# Designing a minibinder against the spore protease YyaC

The surface our binder covers on YyaC, a spore protease from Anaeromonas, brings together helices and loops from both ends of the target chain. It offers aromatic rings and methionines, bordered by charged side chains.

Here is the target, which may be one domain of the protein: MGIKKDFSIMYDDKYSEFMLGENLAEFIKRDPVIVCIGTDKCIGDSLGPLVGSLLKRDNIPITVYGTLSDPIHALNINRKINYIKMRHPLSFIIAIDACIGDKKEVGRLYVREGPVFPGKGVGKEIKSIGDISLVGMVDSTENDLKTSLYNIRLGFVMDMAEKIVKSIKMACDWDRMVVK

And here is the 74-residue starting minibinder: MKLKKKKKFKKLLEEVAEEFKGVDEPFLERFYAWLEKKLEESDDDDDDDEDIDEDEVIDDVIEAAKKKKKKKKK

Folding the sequences together gives this model.
Amino acid sequence: MGIKKDFSIMYDDKYSEFMLGENLAEFIKRDPVIVCIGTDKCIGDSLGPLVGSLLKRDNIPITVYGTLSDPIHALNINRKINYIKMRHPLSFIIAIDACIGDKKEVGRLYVREGPVFPGKGVGKEIKSIGDISLVGMVDSTENDLKTSLYNIRLGFVMDMAEKIVKSIKMACDWDRMVVK
Amino acid sequence: MKLKKKKKFKKLLEEVAEEFKGVDEPFLERFYAWLEKKLEESDDDDDDDEDIDEDEVIDDVIEAAKKKKKKKKK
């Protein structure tokens, strides 16, 4: 993939909601399908389905797949991707997922061109999804299992999810945000 | 009442947009509108004497303009 302008911000940055929403606005205008990946079987993998459930609870006027009660995860993702692309063959897709990486990037939200590759860490070839991806860094590759359990709280993942949801809501209202 | 503040802040936004070329005034207007909404949402605390702290708003607008510039720079 060529060099591409990426956006990222810490979820708890004072302006994260606004800056993330501003970066999503051009994609939200494309009437996208939002695909949230993950499952609540693991706190660190719950970011996507939390976002999906909150978007549906708040009645956001965007098609959303992937929730806590109907998750998209490694075991069903190929079937779910096929279904979504069949139902929405021309739709722009925003994929939402969690990742792990550098310790100092834990809490960072990324908007990137291109898809996510769910289940890449399990060593299987799995279909990708997303014209863009919104990814949250929930844990470090440097943590062992014990450290991971102490450092990943549901409240932390929920705070990240809420920021994403608020940013999407703001992006839906983008054209109405003016000083009168 | 609020009209005077809006005129003052629009002048601020024009000055910031001129200083940070590549940051358009509609971006800054949306940022100000968002900031005003956030202040209303946190207002249950209270008190105060709360006029909007003009220096803090100026700093916030400048910081948003800087973040917008960084996004384009990569």

Every structure and binding effect we discuss is a computational prediction, with no experiment behind it.

The binder's second helix lies across the target's Phe18, Trp174 and Met177, and its third runs past the target's Tyr15 and Met19. A script chooses the substitutions, and we compare each design with the best so far, the working design.

## K67M

We begin with K67M in the binder's third helix, and predicted binding stays about the same. Lysine forms a salt bridge with the target's Asp13 and leans on Tyr15 and Met19. Methionine gives up the bridge but adds the target's Ile9, perhaps an even trade. We keep the starting design.

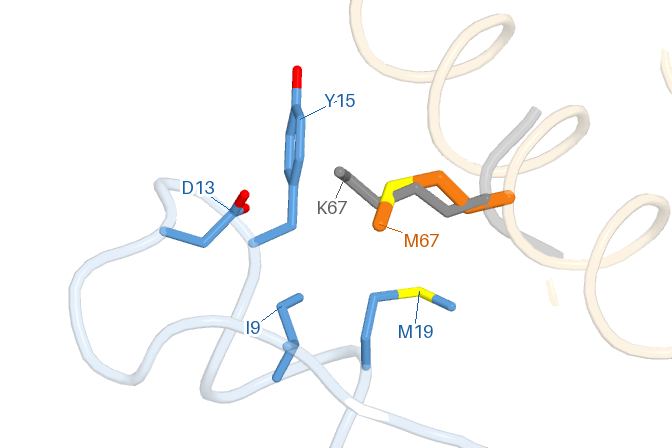
K67M beside target Ile9, Asp13, Tyr15 and Met19, with the old side chain gray, the new one orange and target residues blue. These views use one predicted model apiece and draw its polar contacts as dashes; a bond that most other predictions lack is treated as absent in the text.

## A64V

With A64V, also in the third helix, the modelled interface improves. Alanine only grazes the target's Met19, whereas valine rests against both Met19 and Tyr15. Its extra methyl groups probably fill a hydrophobic gap. This becomes the working design.

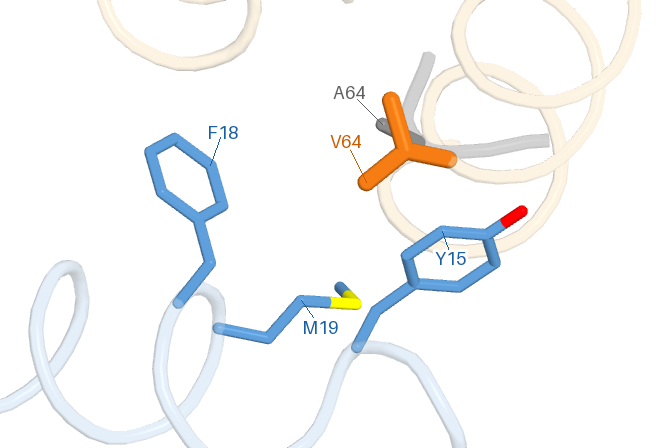
A64V with target Tyr15, Phe18 and Met19.

## E63M

Next door, E63M leaves predicted binding essentially unchanged. Glutamate and methionine both lie against the target's Tyr15, so a greasier chain seems to add little. Glutamate stays for now.

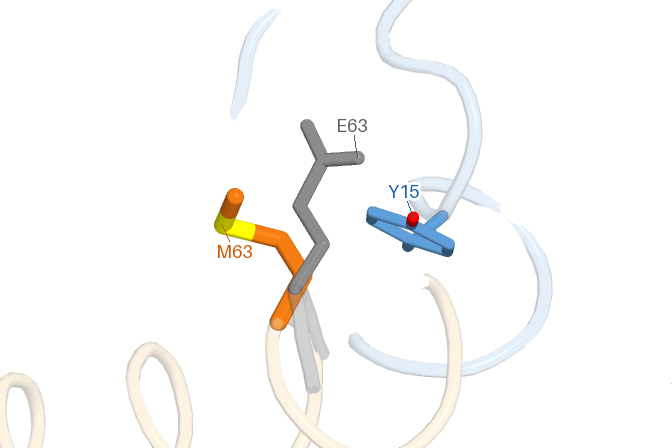
E63M with target Tyr15.

## R30L, F31M and E63K

Combine R30L, F31M and E63K, and the modelled interface deteriorates sharply. The binder cannot be placed reliably, so we can only examine what is removed. Arg30 touches the target's Phe18, Trp174, Met177 and Val178, hydrogen-bonds to the Trp174 backbone and pairs with Asp175. Leucine cannot make those polar bonds. The binder also gives up the Phe31 ring, against target Tyr15 and Phe18, and reverses the charge at 63. We cannot apportion blame, and discard all three.

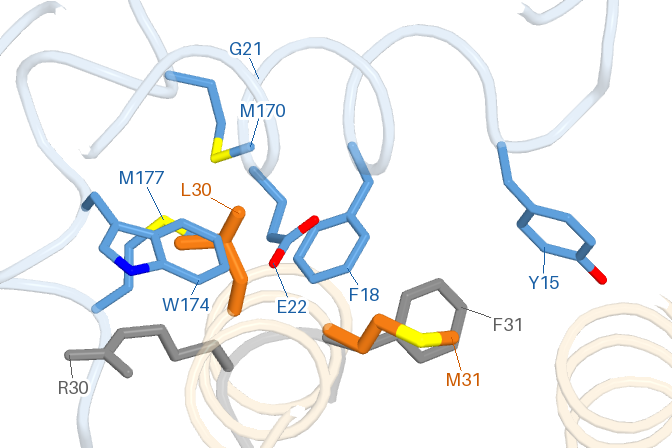
R30L and F31M overlaid on the earlier pose, near target Tyr15, Phe18, Trp174 and Met177.

## E63N

The E63N design is predicted to bind more tightly. Asparagine retains glutamate's contact with the target's Tyr15 and adds a hydrogen bond to it. Since methionine brought no gain, the likely benefit is a well-placed polar group, beyond simply removing a charge. We carry Asn63 forward.

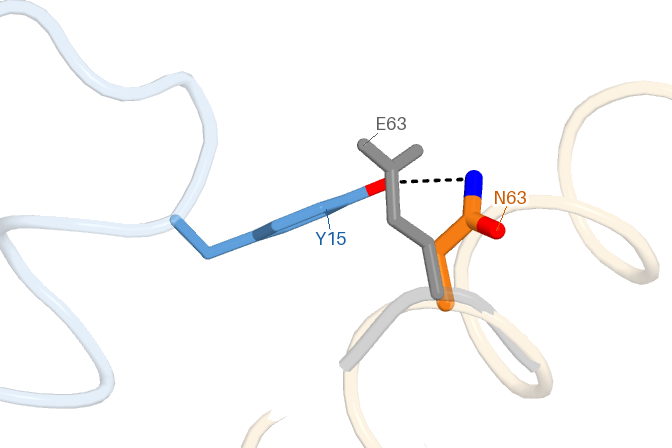
E63N with target Tyr15.

## F27Y and F31Y

F27Y and F31Y each add a hydroxyl in the second helix, and the design is predicted to bind far more weakly. The rings keep their target partners: Phe18 and Glu22 for position 27, Tyr15 and Phe18 for 31. But the binder's Asn63 loses its hydrogen bond to Tyr15, and its Val64 loses Met19. A hydroxyl may be costly to bury here and may displace the neighboring helix, though we cannot say which tyrosine matters. Both phenylalanines stay.

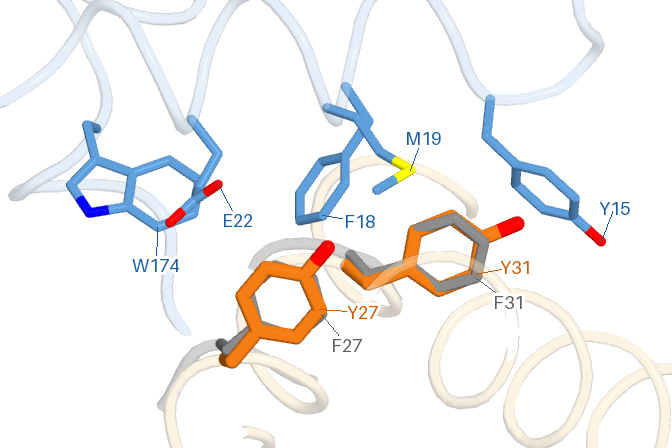
F27Y and F31Y among target Tyr15, Phe18, Met19, Glu22 and Trp174.

## W34Y and E56Y

Pairing W34Y with E56Y gives a design predicted to bind worse. Tyrosine at 34 still touches the target's Glu17, Phe18, Met170 and Met177, but lacks tryptophan's hydrogen bond to Glu17. Position 56 has no stable target contact either way, which makes the lost bond the likelier cause. Neither substitution is kept.

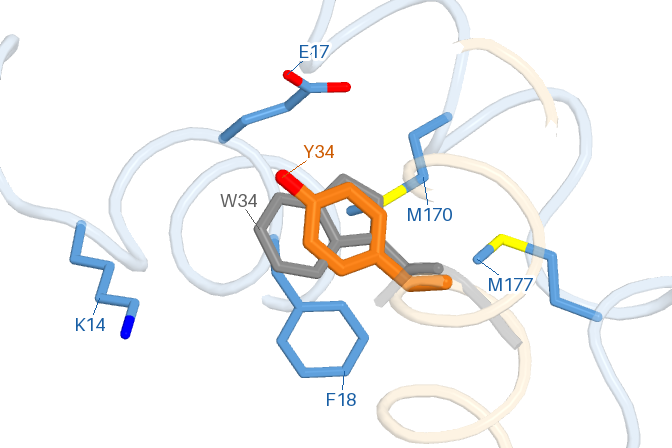
W34Y with target Glu17, Phe18, Met170 and Met177.

## R30K and K71E

When R30K comes with K71E, the modelled interface improves. Lysine at 30 gives up the salt bridge to the target's Asp175, keeps the nonpolar contacts, and hydrogen-bonds to the backbone of Met177 as well as Trp174. Exposed carbonyls near a helix end suit such a positive group.

At the end of the third helix, Lys71 has no lasting target contact. Glutamate reaches the target's Phe7 and hydrogen-bonds to Asn23, despite the like charge of nearby Glu22. Either substitution could supply the gain, and both enter the working design.

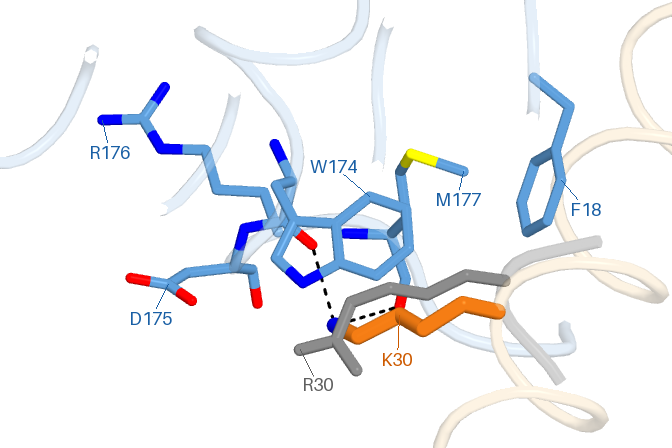
R30K with target Phe18, Trp174, Asp175 and Met177.

## K30E, F31L and E71Q

With K30E, F31L and E71Q together, predicted binding is far worse, and no dependable pose emerges. Glutamate at 30 cannot donate lysine's hydrogen bonds to the target backbone, and might be repelled by the target's Asp175. Leucine removes the ring against target Tyr15 and Phe18, while glutamine neutralizes position 71. Their effects cannot be separated, and we keep none.

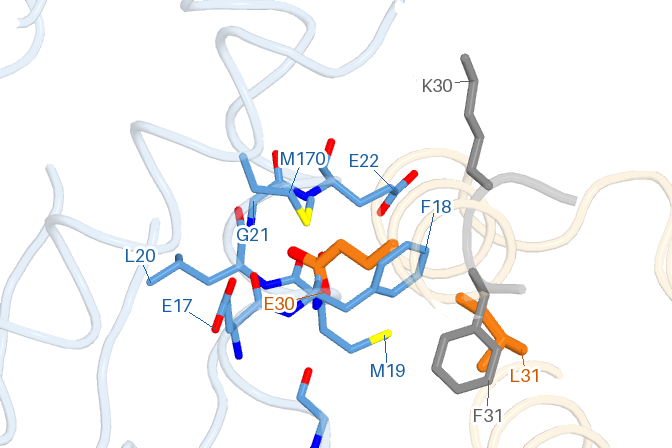
K30E and F31L overlaid on the earlier pose, near target Tyr15, Phe18, Glu22 and Met170.

## Y32L, E36L and L39I

The design with Y32L, E36L and L39I, all in the second helix, is predicted to bind better. Leucine at 32 meets the target's Val179, as tyrosine did. Position 36 still just brushes Val179 and no longer brushes Lys180, while 39 stays off the interface. The contacts do not explain the gain, but all three go forward.

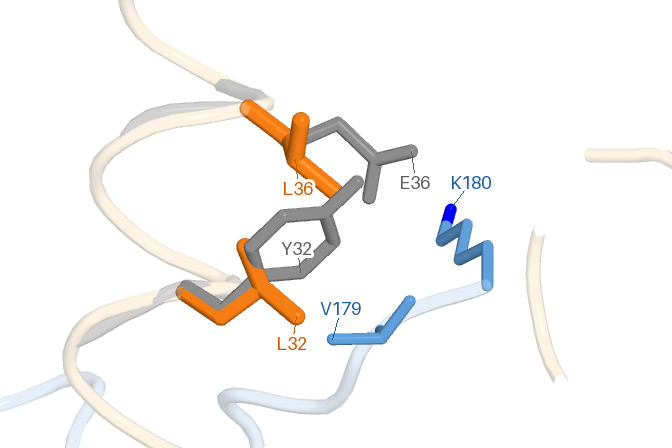
Y32L and E36L with target Val179 and Lys180.

## K67M again

On this new background, K67M makes no appreciable difference to the modelled interface. Both side chains touch the target's Ile9, Tyr15 and Met19, and only lysine pairs with Asp13. That bridge therefore looks dispensable, though we retain lysine.

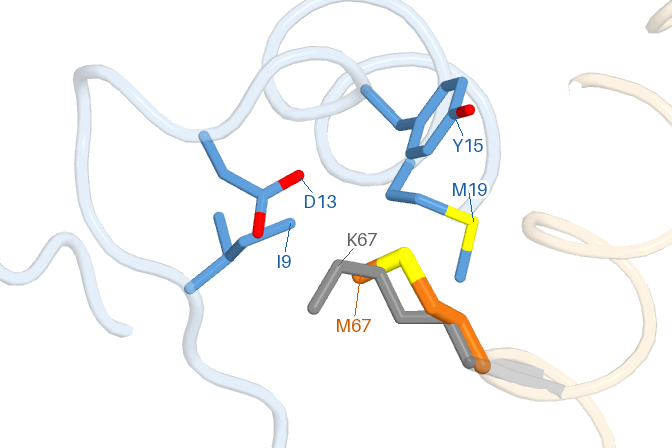
K67M with target Ile9, Asp13, Tyr15 and Met19.

## L3E, F20Q and D48S

Predicted binding holds level with L3E, F20Q and D48S. These sit in the binder's first helix and loops, and none engages the target consistently before or after. The working design stands.

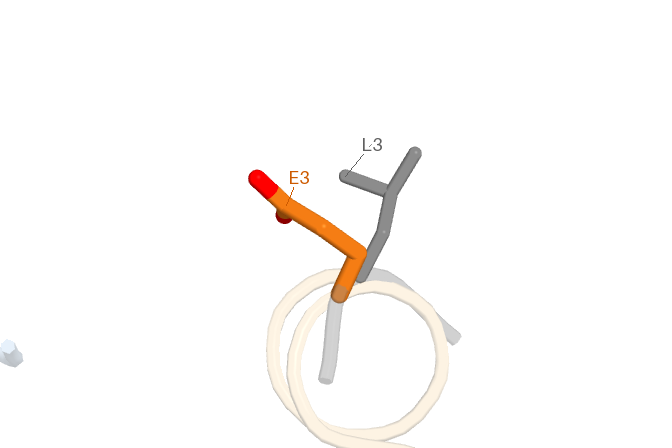
L3E, with no target residue close enough to draw.

## E29R

With E29R alone, the modelled interface deteriorates drastically. Glu29, in the second helix, only skims the target's Val179, yet with arginine the binder has no trustworthy placement. So slight a contact cannot explain this. Reversing the charge might disturb the binder's own structure or its approach to the target. We keep glutamate.

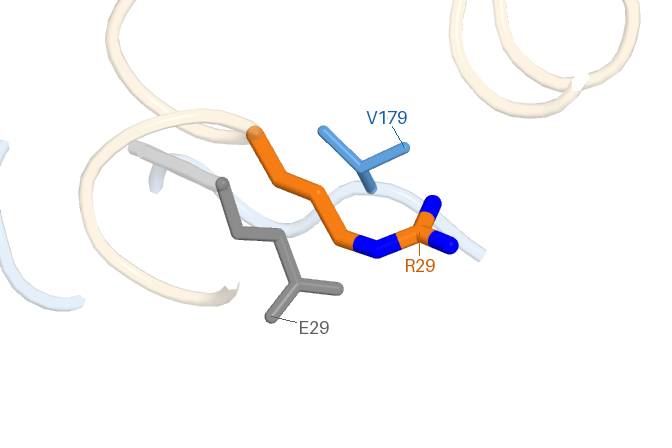
E29R with target Val179.

## L3E

By itself, L3E is predicted to bind about as well as the working design. Neither side chain settles against the target, consistent with the earlier combination. Leucine remains.

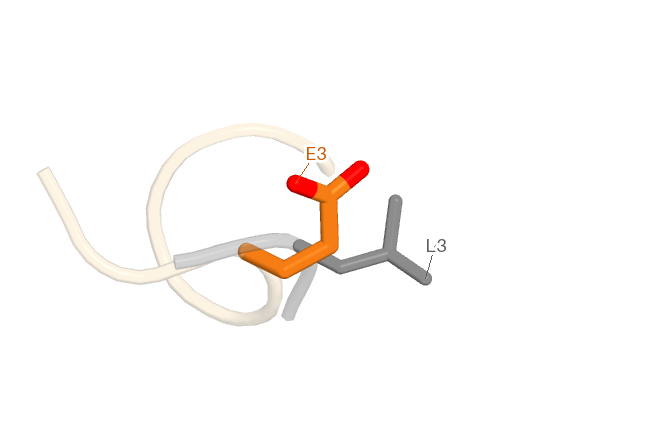
L3E, with no target residue within drawing range.

## K67M and K74Q

K67M with K74Q leaves predicted binding much as it is. Methionine keeps the target's Tyr15 and Met19 but loses Ile9 and Asp13, and the binder's last residue makes no lasting target contact in either form. We adopt neither.

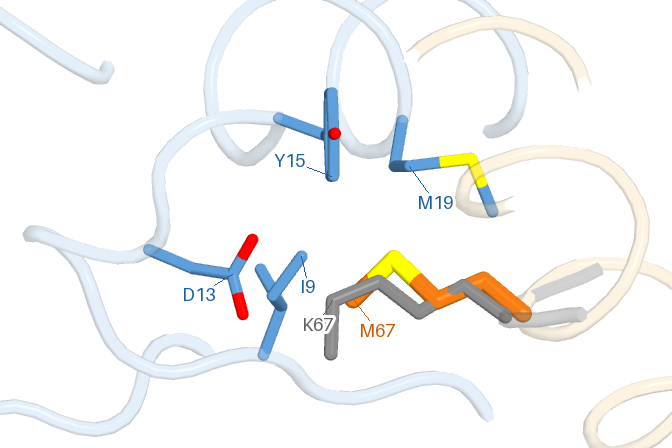
K67M near target Ile9, Asp13, Tyr15 and Met19.

## K38Q, K67M and K70E

The modelled interface is about equally good with K38Q, K67M and K70E. The binder loses the salt bridges from Lys38 to target Glu17 and from Lys67 to target Asp13, while position 70 stays free of the target. Water may compete with these charge pairs, leaving them worth little. The working design is unchanged.

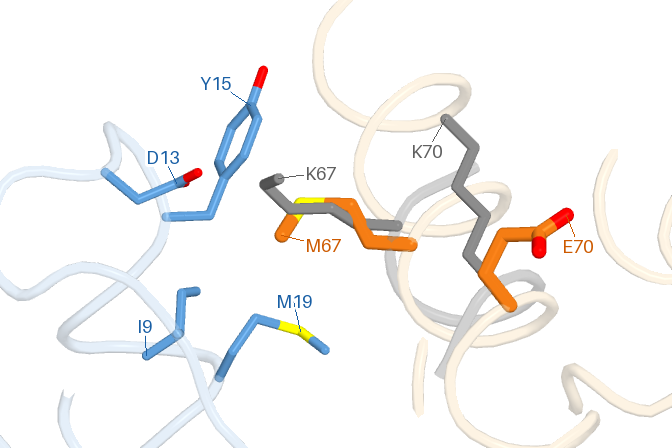
K67M and K70E with target Ile9, Asp13, Tyr15 and Met19.

## E29R and K67M

Put E29R together with K67M, and the design is predicted to bind much worse. Again there is no reliable pose from which to read contacts. Since K67M alone is neutral and E29R alone is this damaging, arginine is the probable cause. Both are dropped.

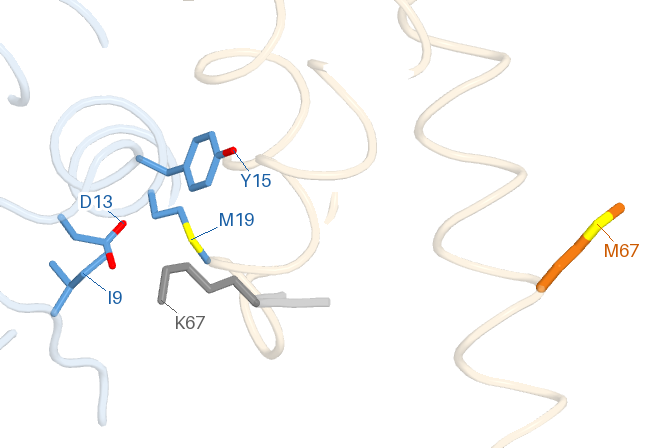
K67M overlaid on the earlier pose, with target Ile9, Asp13, Tyr15 and Met19.

## K30R and W34Y

The K30R and W34Y design is predicted to bind more weakly. Arginine regains the salt bridge to the target's Asp175 but loses lysine's hydrogen bonds to the Asp175 and Met177 backbone. Tyrosine gains contact with the target's Met177 but again lacks the hydrogen bond to Glu17. Either loss could matter, and we keep Lys30 and Trp34.

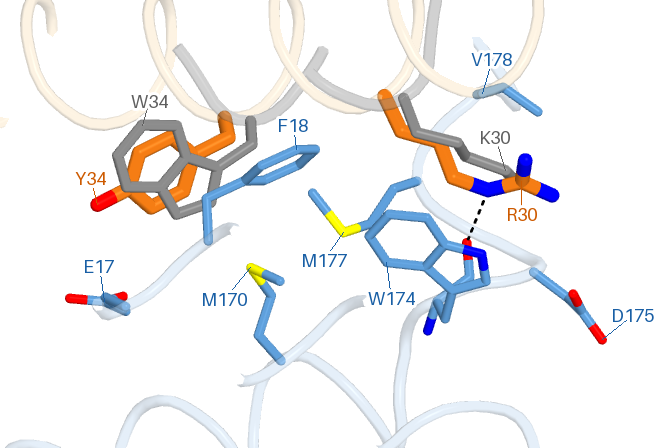
K30R and W34Y with target Glu17, Phe18, Met170, Trp174, Asp175 and Met177.

## What this target wants

The best design overall carries R30K, Y32L, E36L, L39I, E63N, A64V and K71E. It is predicted to bind far better than the start, with a confidently modelled interface.

Here is its sequence: MKLKKKKKFKKLLEEVAEEFKGVDEPFLEKFLAWLLKKIEESDDDDDDDEDIDEDEVIDDVINVAKKKKKEKKK

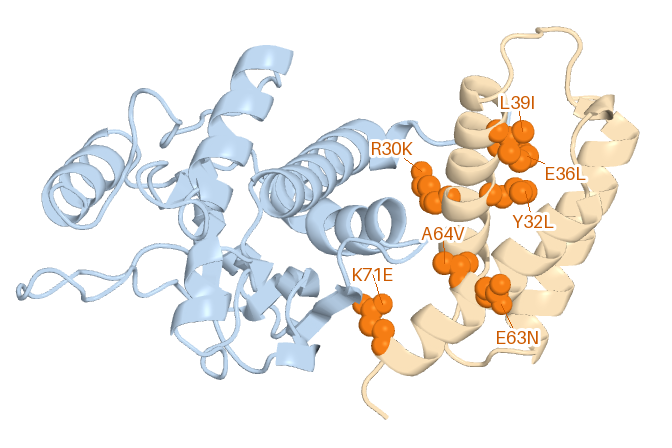
The final complex, with the target pale blue, the binder pale orange and side chains that differ from the start as orange spheres.

The predictions favor an aromatic core of binder Phe27, Phe31 and Trp34 around the target's Phe18, with the tryptophan hydrogen-bonding to Glu17. At binder position 30 they favor a long, positive donor to the target backbone from Trp174 to Met177; our best design uses lysine.

On the third helix, the clearest preferences are a compact hydrophobic valine at 64, against target Tyr15 and Met19, and asparagine at 63, hydrogen-bonding to Tyr15. Binder Asp60 also bonds to that tyrosine, though we never vary it. Binder Glu71, by target Phe7 and Asn23, and Leu32, by Val179, are supported only in combination. Position 67 accepts lysine or methionine, and the salt bridges from 38 and 67 appear optional.

The predictions argue against arginine at 29 and tyrosines at 27 and 31 together. They also disfavor every design tried with tyrosine at 34, or with both the positive charge at 30 and the ring at 31 removed.